# Design review: a helical minibinder for a cupin domain protein

The starting design is a 64-residue, three-helix minibinder that lays its third helix across the target, a cupin domain-containing protein from the Rhizobium/Agrobacterium group. All structures here are generated by a model, and binding effects are predicted by scoring them, not measured.

Target sequence: MSDLKPFQRRESRESSVYYMGSLLTFLAESKDTGGTFSLFELLMRPGNEPPPHIHHSEDELYYVLEGSASVFIGEEEFLVSPGDCIFLPRAKAHAFIVRTDRFRMLFFCQPGGAEGYFRAMMSSPAVELDMPTGAVNYSMADVQDAIDKGVEFGLEFLTPSQIEELLPGFHHAKRLELPPV

Starting binder: NEELAAYAQASLDATDSMTYKETLKVFERLMELSREAGADKLLPRVEALKVYFQYANREQAKRE

Modelled complex:
């Protein structure tokens, strides 16, 4: 229905989950906005960045609150810091590398819906309002489920050749960090 | 390909007991079998799974 209600929301145990070693907060979801957008807050550290991917169902926009990261979109590279806003159009591959011990951003999706993926895959209830401590290990089955569910949400995860072709700057940067074959 | 499907299923059944390095060997074997079988759709899927797995488990990779 289109009878939307005003609301106020912030980072809290009710609104936040651990997601792939990061703290992810659902500030606005499709049910709140009538499907027009979703808004998240993400707090992460180096090594917890998502794998390179393509969104086919929504555009993204980041607004940096704390720390810095390199954002790779197609062949472009942007170094972002607090106050920067970056637009990530759908159907272009993107990846990012967190450059500081803490990186906090808002990220906005238009239209809404991506929260369904984040709630279903690789997430668990947040106990504290900070990044989780300790290592998290994902099985082959966890990864298969995450990629398969991603198809339902328009998410495409990339092969090594796609990364080299579509994200050459990211490919170069990560090549120096990969262990030997 | 029945051999490929059987190997993939057996690997998933054992997934909870495999280390990071053991899981990488499974991905490499799946890619090898996919190439031998000419499985043009499966091979890219396995490659993407391996990439995702490596990214999701980067901290464990440092320990092994």
């Amino acid at each position: 229905m289109s009878d939307l209600k005003p609301f106020q929301r912030r980072e809290s145990r009710e609104s936040s989950v651990y997601y792939m070693g990061s703290l992810l907060t659902f500030l606005a979801e499709s049910k709140d906005t009538g499907g027009t957008f979703s808004l998240f807050e993400l707090l992460m550290r180096p090594g917890n960045e998502p794998p390179p991917h393509i969104h086919h169902s929504e555009d993204e926009l980041y607004y940096v609150l704390e720390g810095s990261a390199s954002v790779f979109i197609g062949e472009e590279e942007f170094l972002v810091s607090p106050g920067d806003c970056i637009f990530l159009p759908r159907a272009k591959a993107h990846a990012f590398i967190v450059r500081t011990d803490r990186f906090r951003m808002l990220f906005f999706c238009q239209p809404g819906g991506a929260e369904g993926y984040f709630r279903a895959m690789m997430s668990s209830p947040a106990v504290e309002l900070d990044m989780p401590t300790g290592a998290v290990n994902y099985s082959m089955a966890d990864v298969q489920d995450a990629i398969d569910k991603g198809v339902e949400f328009g998410l495409e995860f990339l092969t090594p050749s796609q990364i080299e072709e579509l994200l050459p700057g990211f490919h170069h940067a990560k090549r120096l960090e990969l262990p030997p074959v | 390909n029945e051999e490929l499907a059987a190997y993939a299923q057996a690997s998933l059944d054992a997934t909870d007991s495999m280390t990071y390095k053991e899981t990488l060997k499974v991905f490499e074997r799946l890619m090898e079998l996919s190439r031998e079988a000419g499985a043009d759709k499966l091979l890219p899927r396995v490659e993407a799974l391996k990439v995702y797995f490596q990214y999701a488990n980067r901290e464990q990779a440092k320990r092994e």

The binder's third helix runs from a salt bridge with target Asp148, across a hydrophobic patch around target Val143 and Ile147, to the loop holding target Gly47 and Glu49. Its first two helices meet target Met140. Each variant is compared with the parent, the best design so far. Residues belong to the binder unless labelled as the target's.

## 1. Pro44 to Gly and Phe53 to Gln

In helix 3, Pro44 grazes target Thr159 and Phe53 rests on target Ser139 and Val143. The variant is far inferior by the score, with no reliable placement on the target. Glycine may loosen the helix while glutamine weakens a hydrophobic contact, but their effects cannot be separated.

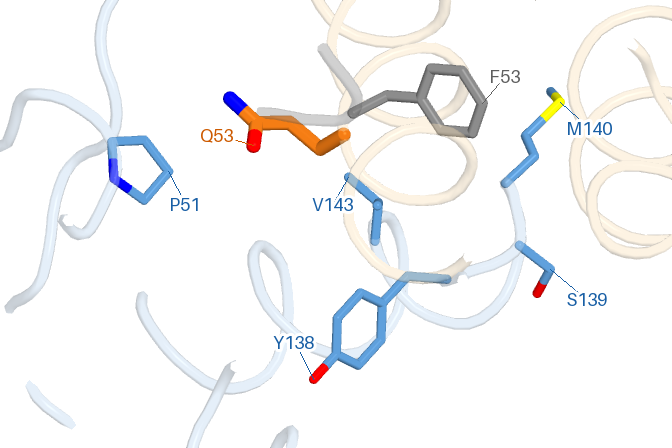
Phe53 to Gln, overlaid on the parent's pose near target Ser139 and Val143, with the old side chain gray, the new one orange and target residues blue. Only one of the repeated predictions is pictured each time, with dashes for its possible hydrogen bonds; some don't hold up in repeat predictions, and the text doesn't count them.

## 2. Leu30 to Asp and Arg58 to Tyr

Leu30, in helix 2, has no steady target contact. Arg58 hydrogen-bonds to the backbone of target Gly47 and Glu49 and forms a salt bridge with the latter. The calculation strongly disfavors the pair and finds no convincing pose. If Leu30 faces the binder's core, a charge there could disrupt the fold, so tyrosine need not be responsible.

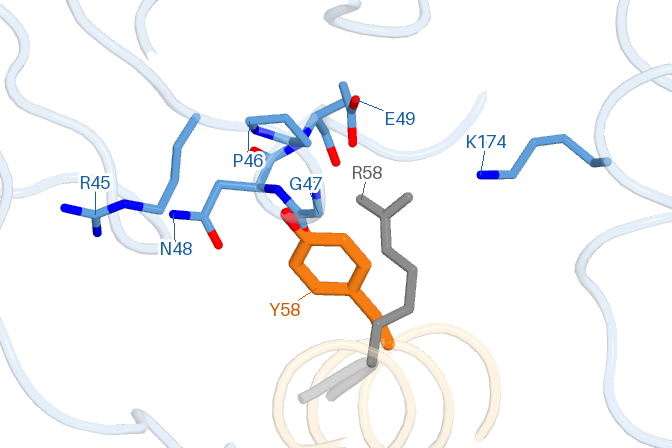
Arg58 to Tyr, overlaid on the parent's pose near target Gly47, Glu49 and Lys174.

## 3. Leu12 to Ile and Ala56 to Leu

Leu12, in helix 1, touches target Met140 and Ala141, while Ala56 sits against target Tyr138. A much weaker binder is expected, and its position is uncertain. Leucine may crowd the space alanine occupies, though the branching of Ile12 could also disturb packing.

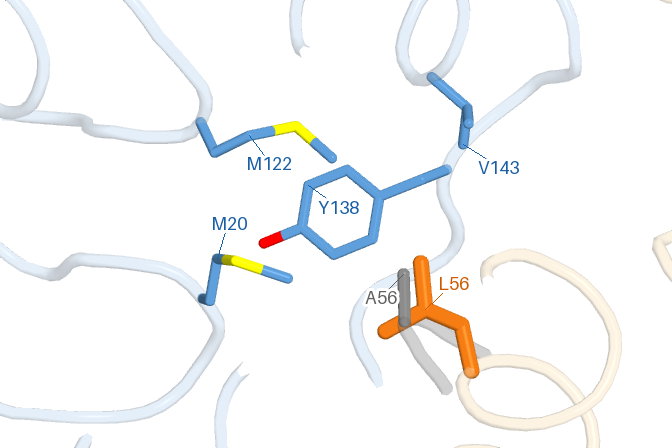
Ala56 to Leu, overlaid on the parent's pose near target Met122 and Tyr138.

## 4. Glu2 to Lys

Glu2 lies at the start of helix 1, clear of the target. Reversing its charge leaves the score about level. Lysine makes no lasting contact either, which probably explains the indifference.

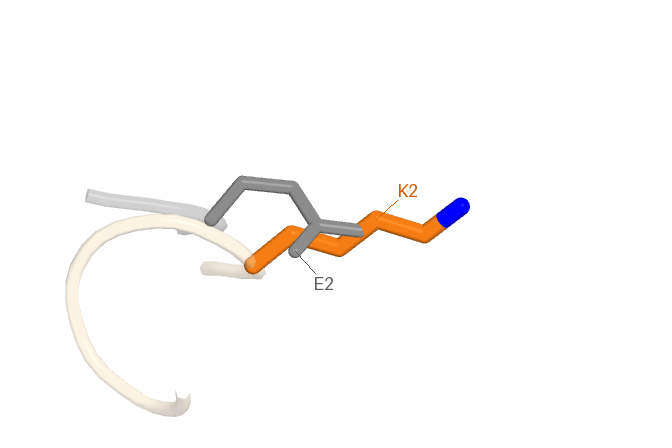
Glu2 to Lys, with no target residue close enough to draw.

## 5. Leu30 to Ile and Leu49 to Phe

Leu30 is off the interface, whereas Leu49 lies against target Val143, Gln144 and Ile147. These mutations are predicted to destabilize the complex. Phe49 keeps those partners and adds target Met140, which Ile30 also brushes. The extra contacts do not explain the loss; the ring may fit awkwardly, or Ile30 may upset internal packing.

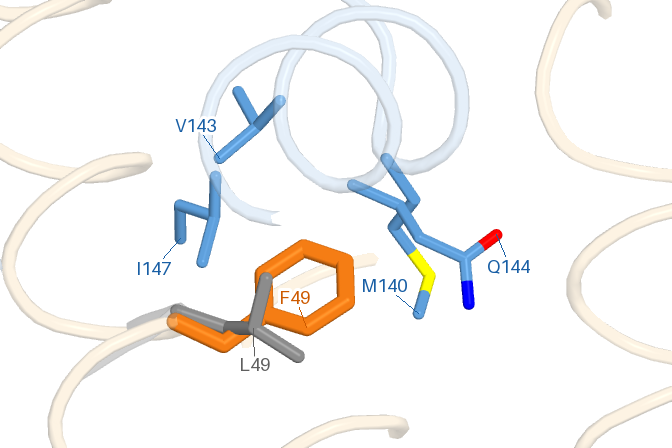
Leu49 to Phe, beside target Met140, Val143, Gln144 and Ile147.

## 6. Tyr52 to Phe

Tyr52 fills a pocket formed by target Met20, Pro51, Met122, Val143, Ala146, Ile147 and Phe157. The calculation has no clear preference between the two residues. Phenylalanine reaches the same partners, suggesting that the ring matters more than the hydroxyl.

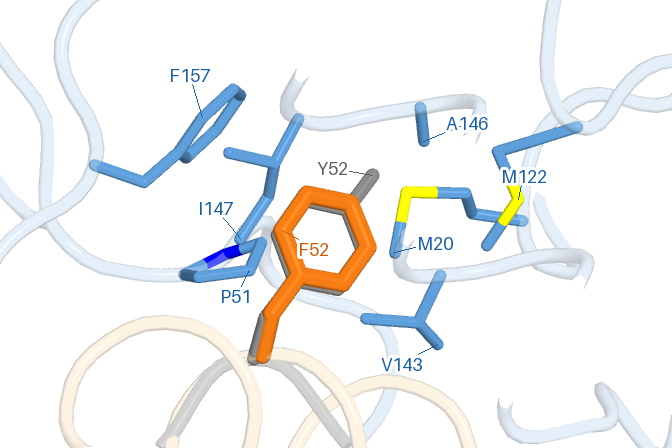
Tyr52 to Phe, among target Met20, Pro51, Ile147 and Phe157.

## 7. Phe27 to Gln

From helix 2, Phe27 leans on target Met140. This mutation is expected to hurt badly, and the model cannot settle on a binding mode. A polar amide is probably a poor replacement for a ring that covers methionine and may also brace the binder's helices.

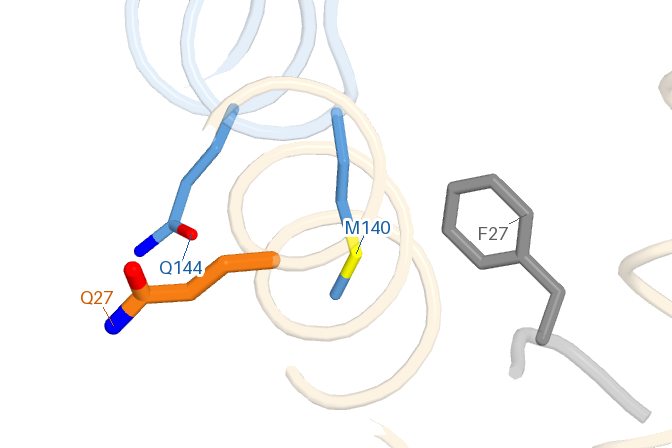
Phe27 to Gln, overlaid on the parent's pose near target Met140 and Gln144.

## 8. Arg58 to Phe

Besides its bonds to target Gly47 and Glu49, Arg58 lies near the like charge of target Lys174. The variant is superior by the score and becomes the parent. Phe58 gives up the polar bonds and rests on target Gly47 and Leu178. Elsewhere, Gln9 and Arg45 gain hydrogen bonds to target Gln144, and Asp16 replaces Thr15 in bonding to the backbone of target Met140. Nonpolar packing, relief of repulsion and this rearrangement may all contribute.

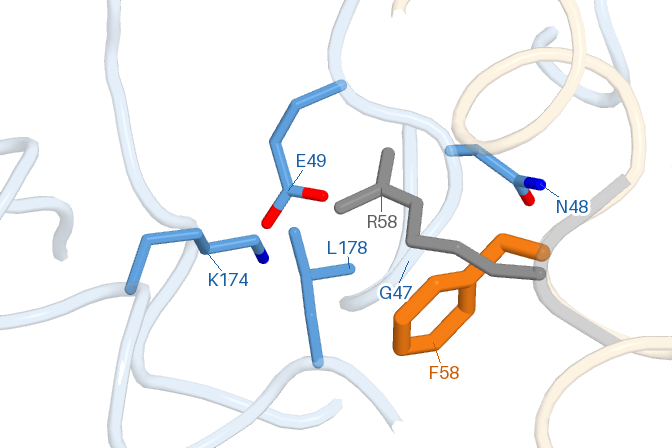
Arg58 to Phe, near target Gly47, Glu49, Lys174 and Leu178.

## 9. Glu59 to Lys

Glu59, late in helix 3, has no regular partner on the target. Predicted binding is essentially unchanged. Lys59 approaches the like charge of target Arg45, while Gln60 gains contact with target Asn137; both effects may be small, or they may cancel.

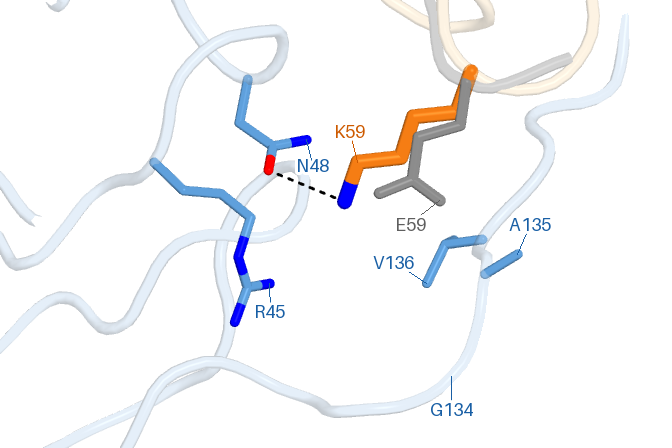
Glu59 to Lys, near target Arg45 and Asn48.

## 10. Ala48 to Thr

Ala48 only skims target Ile147, Phe157, Leu158 and Thr159. Threonine is expected neither to help nor to hurt, so the parent stays. It sits more firmly on target Ile147 and Phe157, but the hydrogen bond from Arg45 to target Gln144 disappears, perhaps offsetting the gain.

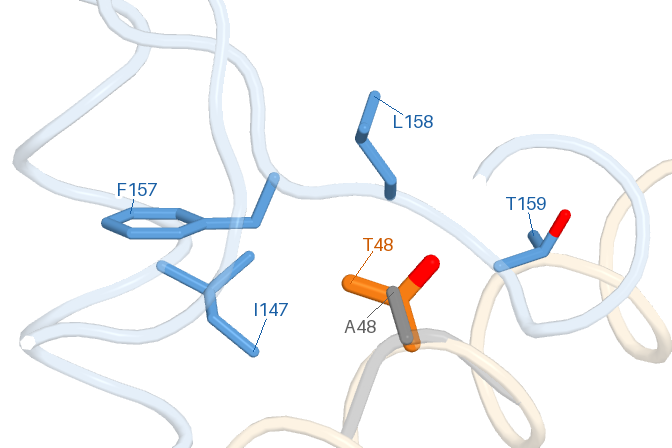
Ala48 to Thr, beside target Ile147 and Phe157.

## 11. Glu47 to Asp and Tyr52 to Leu

Glu47 lies on target Thr159 and Pro160, and Tyr52 occupies the hydrophobic pocket. This variant is expected to be a far weaker binder. Asp47 retains both neighbors, but Leu52 no longer reaches target Met20, Met122 or Ala146. An underfilled pocket is the likelier cause, although neither mutation is tested alone.

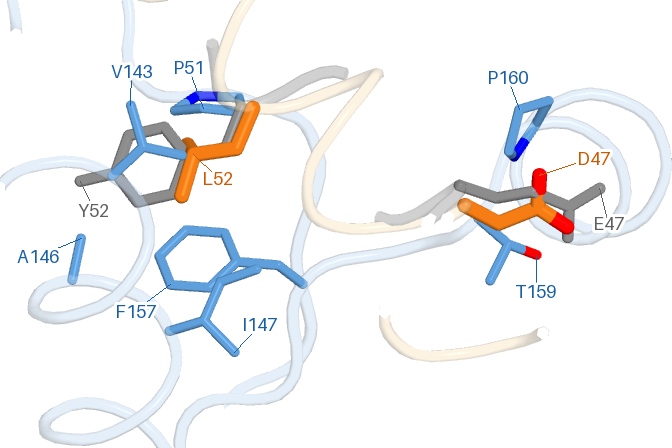
Tyr52 to Leu and Glu47 to Asp, with target Pro51, Phe157, Thr159 and Pro160.

## 12. Phe53 to Trp

In the current parent, Phe53 contacts target Met140 and Val143. The two designs score about equally. Tryptophan keeps both contacts, so there appears to be room for a larger ring without much to gain from it.

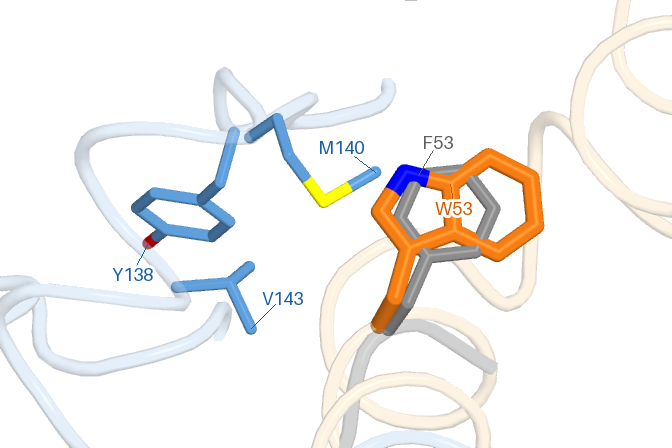
Phe53 to Trp, near target Tyr138, Met140 and Val143.

## 13. Phe53 to Pro

The same ring, against target Met140 and Val143, now gives way to proline. The complex is predicted to be severely destabilized, with no dependable pose. Proline removes the aromatic surface and cannot donate a backbone hydrogen bond, so it probably distorts the main binding helix.

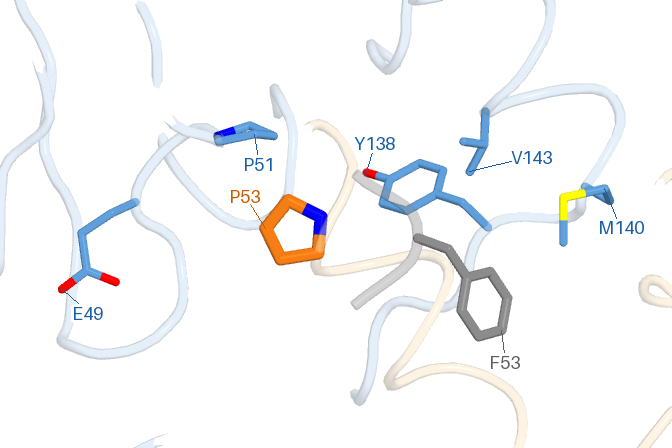
Phe53 to Pro, overlaid on the parent's pose near target Met140 and Val143.

## 14. Glu47 to Met and Gln54 to Trp

Glu47 touches target Thr159 and Pro160, while Gln54 just reaches target Pro179. By the score the pair is greatly inferior, and no trustworthy pose emerges. Two new hydrophobic side chains at the interface rim might compete with the original docking, but no contacts are available to confirm this.

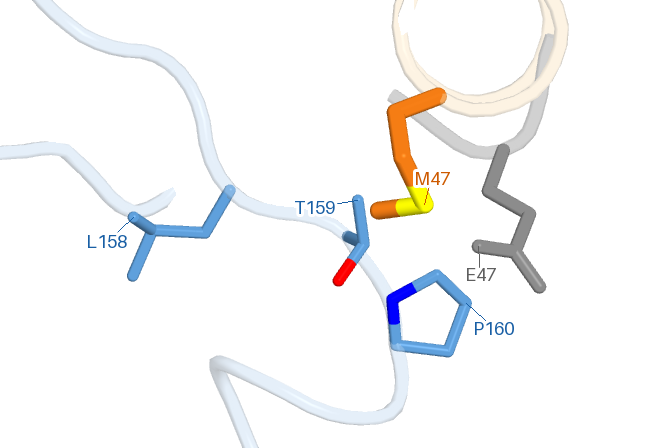
Glu47 to Met, overlaid on the parent's pose near target Thr159 and Pro160.

## 15. Thr15 to Ile and Glu28 to Arg

Thr15 lightly touches target Met140, as Glu28 does target Val181. The combination is heavily disfavored by the calculation. Ile15 presses on target Met140 and Ala141, and Arg28 finds no partner. Gln9, Asp16 and Arg45 all lose their hydrogen bonds to the target, possibly because the bulkier isoleucine shifts the binder.

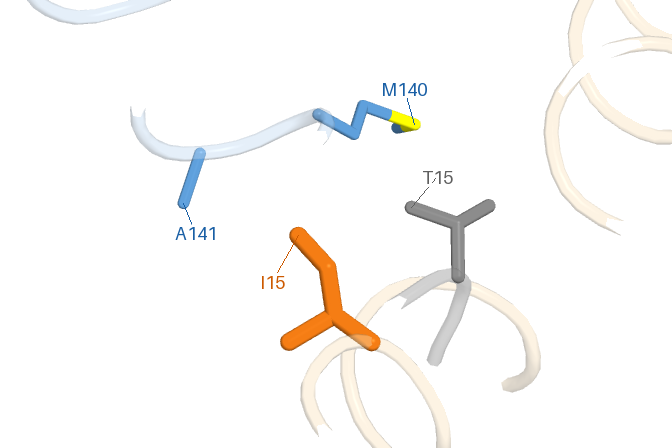
Thr15 to Ile, with the parent overlaid on the new pose near target Met140 and Ala141.

## 16. Tyr52 to Phe and Phe58 to Asp

Tyr52 sits in its pocket, and Phe58 covers target Gly47 and Leu178. Together the mutations are expected to hurt. Phe52 keeps its partners except target Met122, but Asp58 makes no stable contact. Since Phe52 was neutral in an earlier parent, suspicion falls on aspartate, which loses the ring's packing and might be repelled by target Glu49.

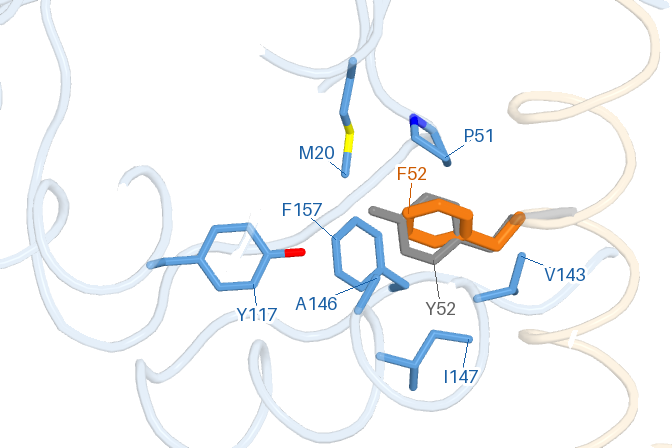
Tyr52 to Phe, among target Met20, Pro51, Tyr117 and Phe157.

## 17. Ala48 to Thr and Leu49 to Ile

Ala48 skims the surface around target Phe157, and Leu49 contacts target Val143, Gln144 and Ile147. The pair is predicted to stabilize the complex and is kept. Thr48 settles on target Ile147 and Phe157, while Ile49 holds target Gln144 and Ile147. Tyr55 gains target Pro50 and loses target Lys174. Threonine alone was neutral, so isoleucine seems to make the difference, by itself or with its neighbor, though the contacts do not show why.

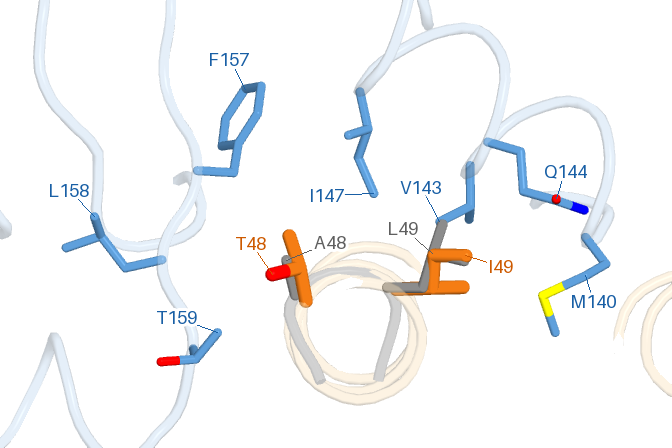
Leu49 to Ile and Ala48 to Thr, beside target Gln144, Ile147 and Phe157.

## What the target asks of a binder

The best design is variant 17, carrying Ala48 to Thr, Leu49 to Ile and Arg58 to Phe. It is far superior to the start by the score, and its interface is modelled with confidence.

Final binder: NEELAAYAQASLDATDSMTYKETLKVFERLMELSREAGADKLLPRVETIKVYFQYANFEQAKRE

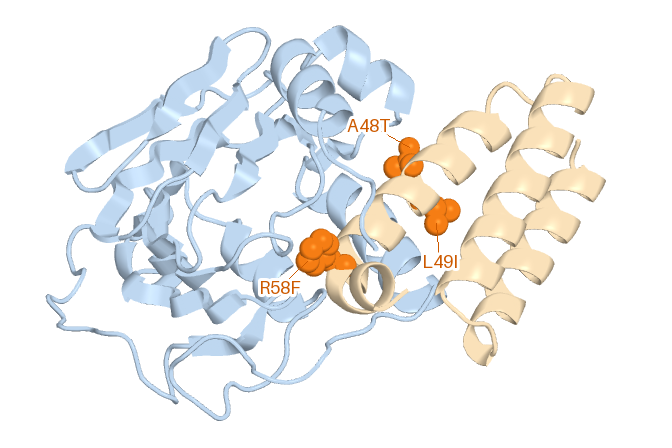
The final complex, with the target pale blue, the binder pale orange and the changed side chains as orange spheres.

The predictions favor an unbroken third helix with an aromatic ring at position 52, Tyr or Phe, filling the pocket between target Pro51 and Phe157. Phe27 and either Phe or Trp at 53 cover target Met140. Phenylalanine is preferred to arginine at 58, over target Gly47, and the branched pair Thr48 and Ile49 suits target Ile147.

Around this center, the best model places Tyr55 on target Pro50, Pro51 and Pro52, and pairs Arg45 with target Asp148. Gln9, Asp16 and Asn57 hydrogen-bond to target Gln144, Met140 and Tyr138, respectively. None of these binder positions is mutated directly. Charge reversal is tolerated at 2 and 59.

The calculations argue most clearly against glutamine at 27 and proline at 53. Paired mutations suggest, less certainly, avoiding leucine at 52, aspartate at 30 or 58, and added bulk at 15, 49 or 56.